Side-chain recognition between a minibinder and a DUF600 family protein

The target was a DUF600 family protein from Bacillales.

Target sequence: MSEQRFFMNEDEVLQVITRINEYASQELWMDFDVALSNGWDLTIIGRLDNTTKKVNIEINFEQVHFVSLPFGWKTDTSYPVIRLATEEEIENLTDKFEVDKGNYIFKFIAEGFDSEKYYFVGAKKISCLLLDKQTNELK

Starting binder sequence: MKELEEKYIQKAIKLAKEILSLNYSEEEIAAAQATARINKNGEFEVKIDVNGERWLIIFPREDVERQ

A model of the two together, with the target as the first chain:
């Protein structure tokens, strides 16, 4: 049974990341957008068809201390769409500024040439809501 | 007071451009258009357009003050 805490341990974070990637891998592509940035909260949404309002993936970050993202990007879901940043990537960021201790740095991975761009979120918590695509279509 | 806040705003934009230099060339960054504000948590929020791609960059006040 999981414990309620101010922060998440790495295993809990990796579990959320795994759920997101496994869900996304069931599709050929997924388009992501920044849906809400409200101080300490950041919401990223993933959609199969970005011309509609149907959300397939909602990713919520809490206690956000760093964001560096375009407002929208495309993914190739045959690869992970999100992972934790590597130590080298974090070092590249901290040469530009300091990141608070205890934050996780998440990297979103775009398709094609943008896959090497640094799409980052620094936060203490991540959660997701994975929506049933069939149910969404019946609404 | 406004002059100090504007100085910090300009430092935040400079820092955001330094972060974006990981993704873009110096020429692309030089042409970028940016605005910044302090959000309700006291963090600097920079919106910047590079090559027609809009970015959101947020970082703590203390990182700007260290610049």

The structures and binding effects described here may be plausible, but all were computed and none was measured.

The first variant of the binder, Y24D+E45L, was predicted to weaken binding greatly. In a binder loop, Y24 had rested against target K117. Aspartate formed a salt bridge with that lysine, while binder E53 lost its own, so the new charge seemed only to displace an existing partner. Position 45 grazed target S37 before and after. The starting design remained the running best.

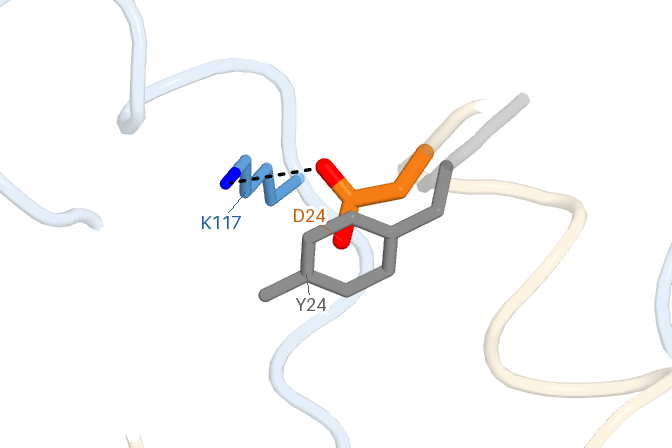
Y24D beside target K117, with the old side chain in gray, the new one in orange and the target in blue. Only one of the repeated predictions is pictured each time, with dashes for its possible hydrogen bonds; some don't hold up in repeat predictions, and the text doesn't count them.

K47Y+E62Q left predicted binding about the same and was not kept. On the binder's second strand, tyrosine lay against target F71 as lysine had, suggesting that an aromatic ring offered little over lysine's hydrocarbon stem. Q62, in the third helix, only brushed target D100.

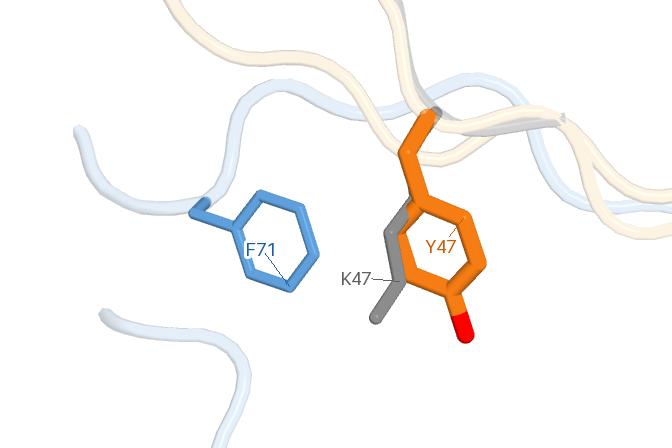
K47Y next to target F71.

With N41W+W55V, modelled binding weakened sharply. W55, on the binder's third strand, had covered target S68, L69, P70 and Y119, whereas the much smaller valine scarcely reached the surface. Binder loop residue 41 gave up its hydrogen bond to target W40 and leaned on target N38. The missing indole was a plausible cause, though either mutation could have contributed.

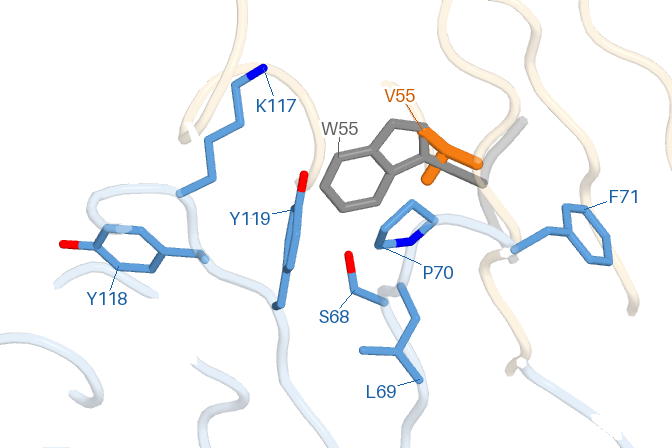
W55V among target S68, L69, P70 and Y119.

L56D+D63N was also predicted to weaken binding severely. Binder residue 56, on the third strand, kept its backbone hydrogen bond to target L69 but lost its contacts with target V67 and F71. A carboxylate was probably ill suited to those nonpolar neighbours. N63 traded contact with target F97 and E98 for hydrogen bonding to target H65.

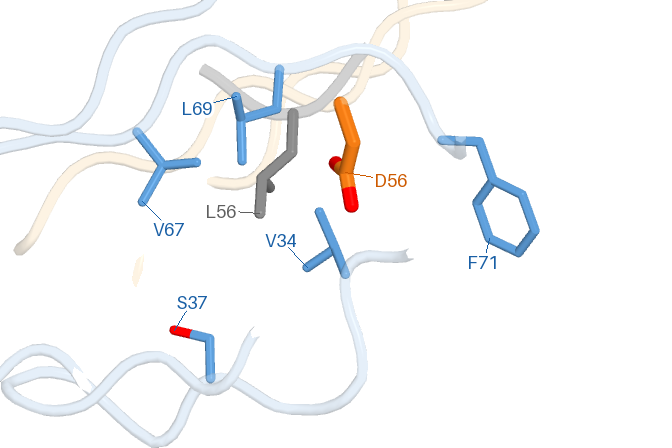
L56D facing target V67, L69 and F71.

A large loss of predicted binding followed K47Y+L56W. Tryptophan retained leucine's contacts and also reached target V34, S37 and L42. However, binder R54 lost its backbone hydrogen bond to target F71, and binder E53 and R66 lost their salt bridges. Since K47Y had been tolerated earlier, the likelier culprit was the bulky indole, which may have disturbed the pairing of binder and target strands.

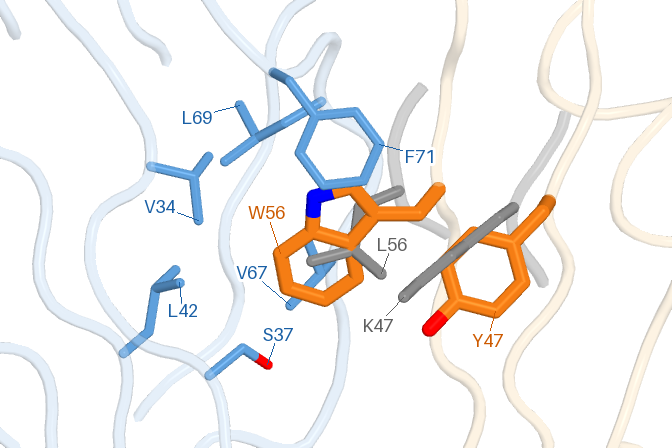
L56W+K47Y with target V34, S37, L42, V67, L69 and F71.

K47E+P60S was predicted to strengthen binding and became the running best. In the loop after the binder's third strand, proline had made only glancing contact with target H65. Serine formed a backbone hydrogen bond with it, and binder F59 settled against target F66. Serine has the amide hydrogen and flexibility that proline lacks, which may have let the strand pairing extend. E47 still lay against target F71, and its share of the gain could not be separated.

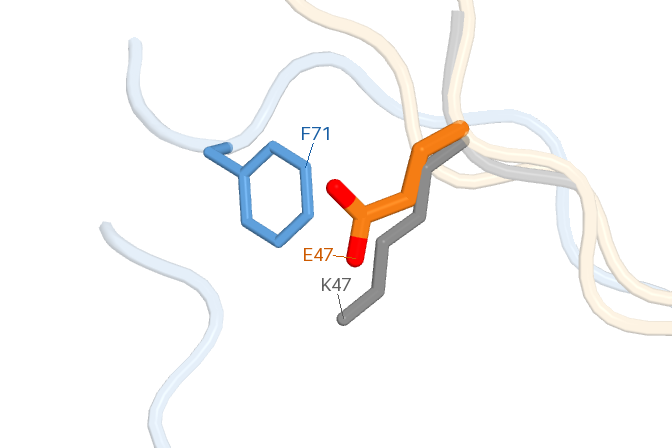
K47E alongside target F71.

On this new background, Y24Q+W55L weakened predicted binding greatly. Binder Y24 had contacted target K117, and W55 had spanned target S68 to P70 and Y119. The variant could not be placed reliably on the target, so no new contacts were available to explain the cost of removing these rings.

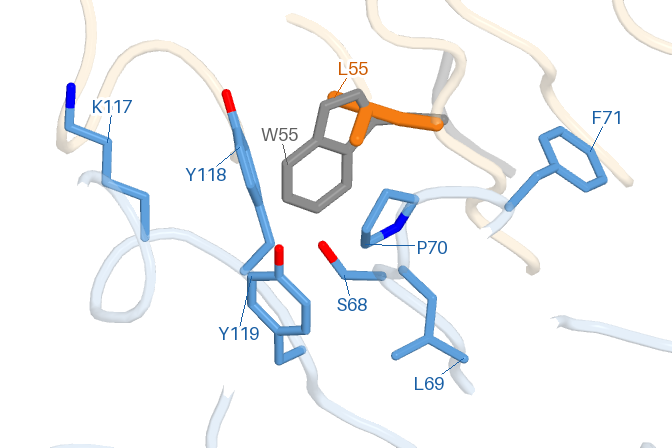
W55L near target S68, L69, P70 and Y119.

For E47R+L56S, much weaker binding was predicted. Arginine maintained the contact with target F71. Serine also touched F71 and preserved the backbone bond to target L69, but no longer reached target V67. A small polar group probably covered this hydrophobic patch poorly, although the charge reversal at binder position 47 may also have mattered.

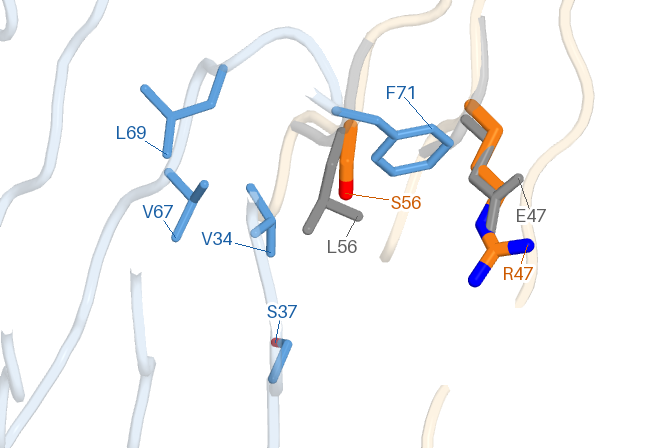
L56S+E47R opposite target V67, L69 and F71.

Y24F+I58T made no appreciable difference to computed binding and was set aside. Phenylalanine still rested on target K117, suggesting that the tyrosine hydroxyl was dispensable. On the third strand, threonine, branched like isoleucine, kept the packing and backbone pairing with target V67 and added a hydrogen bond to its backbone. The salt bridge from binder E53 to target K117 disappeared without a net penalty.

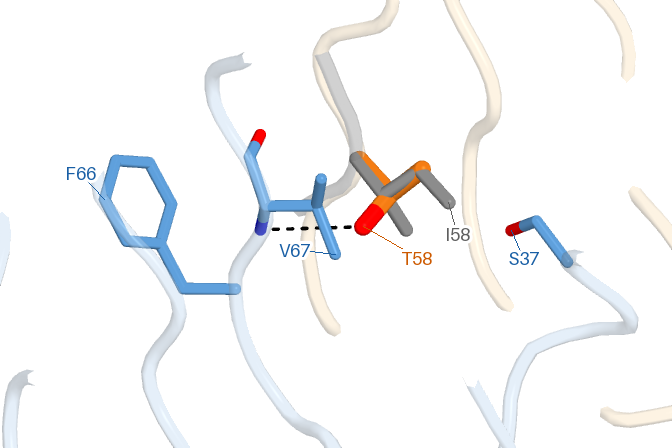
I58T with target S37, F66 and V67.

R54E+L56V was expected to weaken binding. Glutamate preserved arginine's backbone bond and packing with target F71. Valine kept the backbone bond to target L69 and touched F71, but fell short of target V67. This hinted that binder position 56 needed reach as well as nonpolar character, though the accompanying charge change was not tested alone.

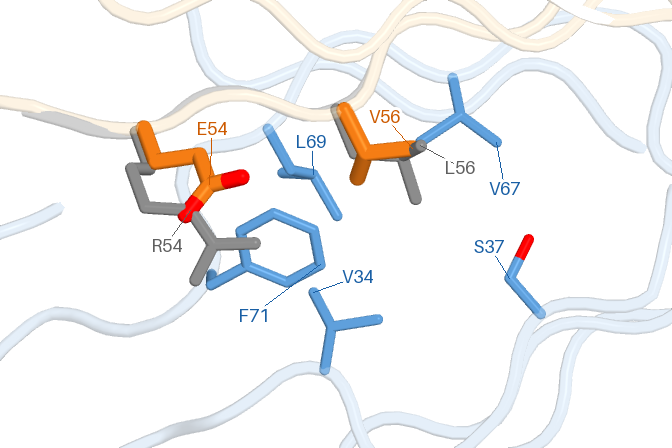
L56V+R54E beside target V67, L69 and F71.

Under L15A+L56F, predicted binding fell steeply. Alanine in the binder's first helix lost leucine's contact with target K96. Phenylalanine met target S37 and F71 rather than V67 and F71, so a flat ring apparently sat differently from a branched chain. Either change could have been costly.

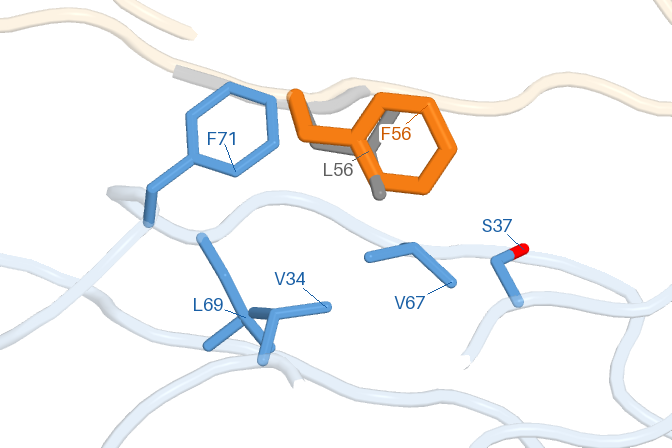
L56F among target S37, V67, L69 and F71.

S60N+Q67E was predicted to leave binding essentially unchanged and was not carried forward. Asparagine made the same backbone bond to target H65 as serine, consistent with a role for the main chain at this position. At the binder's C terminus, glutamate lost a hydrogen bond to the backbone of target K96, while binder E18 and L22 gained contact with target F97.

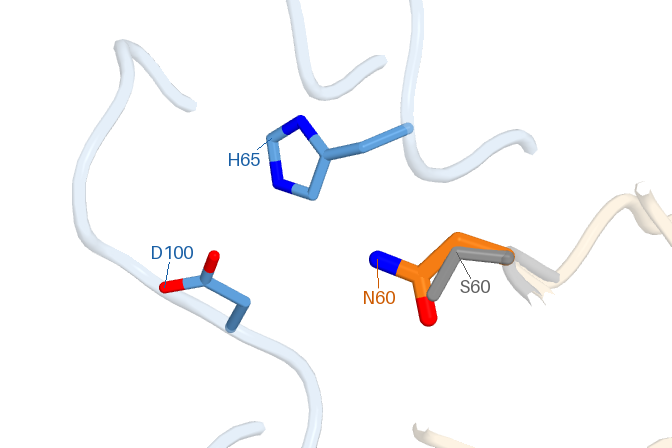
S60N near target H65 and D100.

E43P+D63Q weakened binding in the prediction. Proline on the second strand still touched target G39, but nearby binder N41 lost its packing against target W40, perhaps because proline constrained the backbone. Glutamine only skimmed target H65, F66 and F97, whereas aspartate had rested against F97.

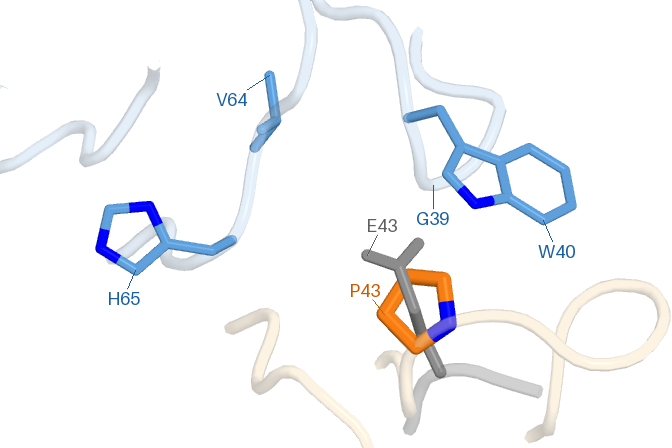
E43P with target G39, W40, V64 and H65.

With I57L+D63I, modelled binding held level, and the running best stood. Leucine on the third strand contacted target S68 as its isomer had. Isoleucine replaced aspartate against target F97, suggesting that binder position 63 did not require a negative charge.

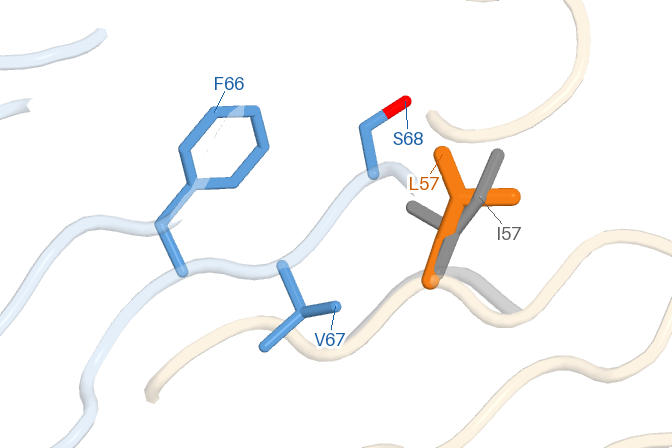
I57L beside target F66, V67 and S68.

K2T+I19V strengthened predicted binding, and both mutations joined K47E+P60S in the running best. In the first helix, I19 had touched target L93, K96 and F97, while the shorter valine touched only F97. Binder residue 2 had no persistent contact with the target in either form. The contacts did not explain the gain.

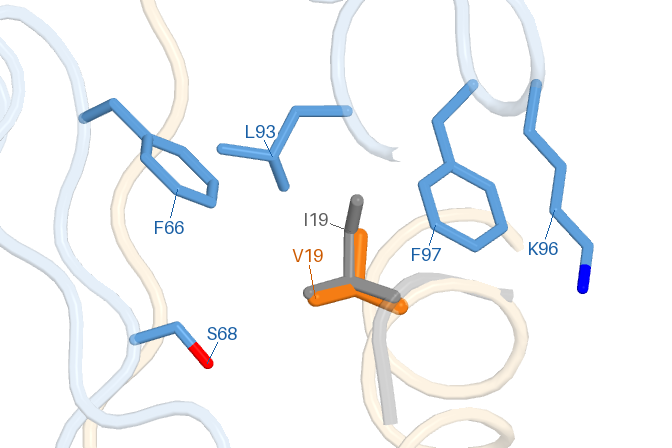
I19V facing target L93, K96 and F97.

Weaker binding was predicted for R54I+L56Y. Isoleucine retained the backbone bond and packing with target F71. Tyrosine formed a hydrogen bond with target S37 but, like phenylalanine, lost contact with target V67. Neither that bond nor added contacts from binder V19 and L22 to target L93 appeared to compensate for the replaced side chains.

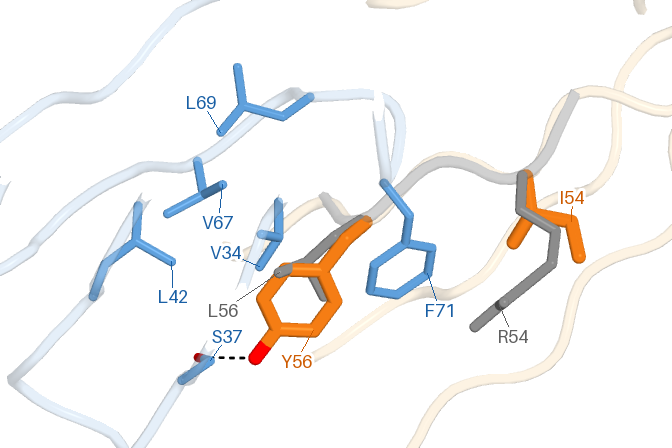
L56Y+R54I among target S37, V67, L69 and F71.

S21T+D63I had little effect on computed binding and was not adopted. Threonine in the first helix gained a hydrogen bond to target K96, and isoleucine lay against target H65 and F97, where aspartate had merely brushed target E98. Binder L56 meanwhile lost contact with target V67, so gains and losses may have cancelled.

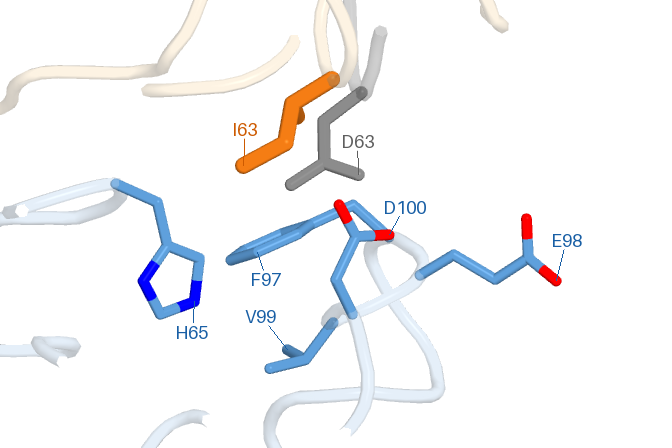
D63I near target H65, F97 and E98.

N23M+E53I was predicted to weaken binding. In the first helix, N23 had formed a hydrogen bond to the backbone of target Y118. Methionine lay against target K117 and Y118 but lacked the amide for that bond. On the third strand, isoleucine removed a possible repulsion from target D114, along with the salt bridge to K117. Binder Y24 and I57 also lost their packing. Nonpolar replacements seemed a poor match for this polar region.

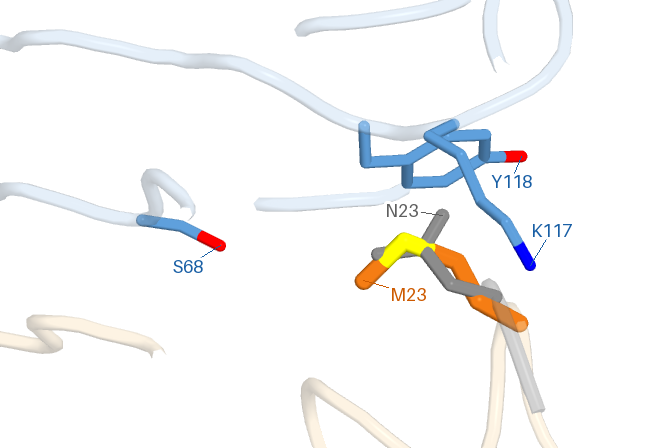
N23M with target S68, K117 and Y118.

For E18V+L22H, predicted binding was much as before, and neither mutation was retained. Both lay in the first helix, where valine gained a contact with target K96 and histidine took over leucine's contact with target Y118. A more polar ring thus appeared acceptable at binder position 22.

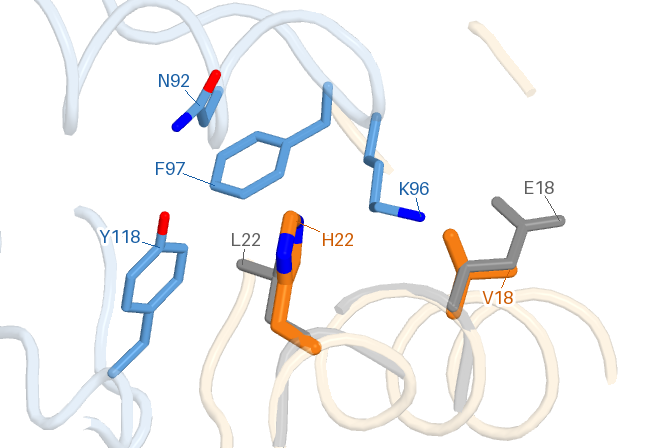
L22H+E18V beside target N92, K96, F97 and Y118.

The best design overall carried K2T+I19V+K47E+P60S. It was predicted to bind far more strongly than the starting design, and its interface was modelled with confidence.

Final binder sequence: MTELEEKYIQKAIKLAKEVLSLNYSEEEIAAAQATARINKNGEFEVEIDVNGERWLIIFSREDVERQ

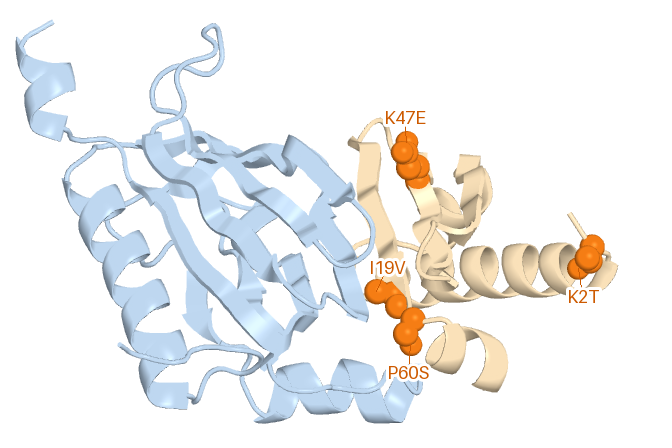
The final complex, with the target in pale blue, the binder in pale orange and the side chains that differ from the start as orange spheres.

The predictions favored a binder whose third strand paired with the target strand around V67, through backbone hydrogen bonds from binder R54, L56, I58 and S60 to target F71, L69, V67 and H65, respectively. Along this binder strand they favored a broad tryptophan at 55 and a medium-sized, nonpolar leucine at 56, with F59 resting on target F66. Every variant that shrank W55, or made position 56 smaller, charged or aromatic, fared worse, although each carried a second mutation. Serine or asparagine at binder position 60 supported a backbone bond that proline had not made, while position 57 tolerated leucine and 58 tolerated threonine.

Around that strand, the favored binder had an aromatic ring at 24 against target K117, a hydrogen-bonding asparagine at 23 by target Y118, and asparagine at 41 against target W40. Valine at 19 against target F97 and glutamate at 47 against target F71 belonged to improved variants, without either being shown to help alone. The predictions argued against proline at binder position 43 combined with glutamine at 63, against making 23 and 53 nonpolar together, and against adding bulk that gained contacts at the expense of backbone pairing.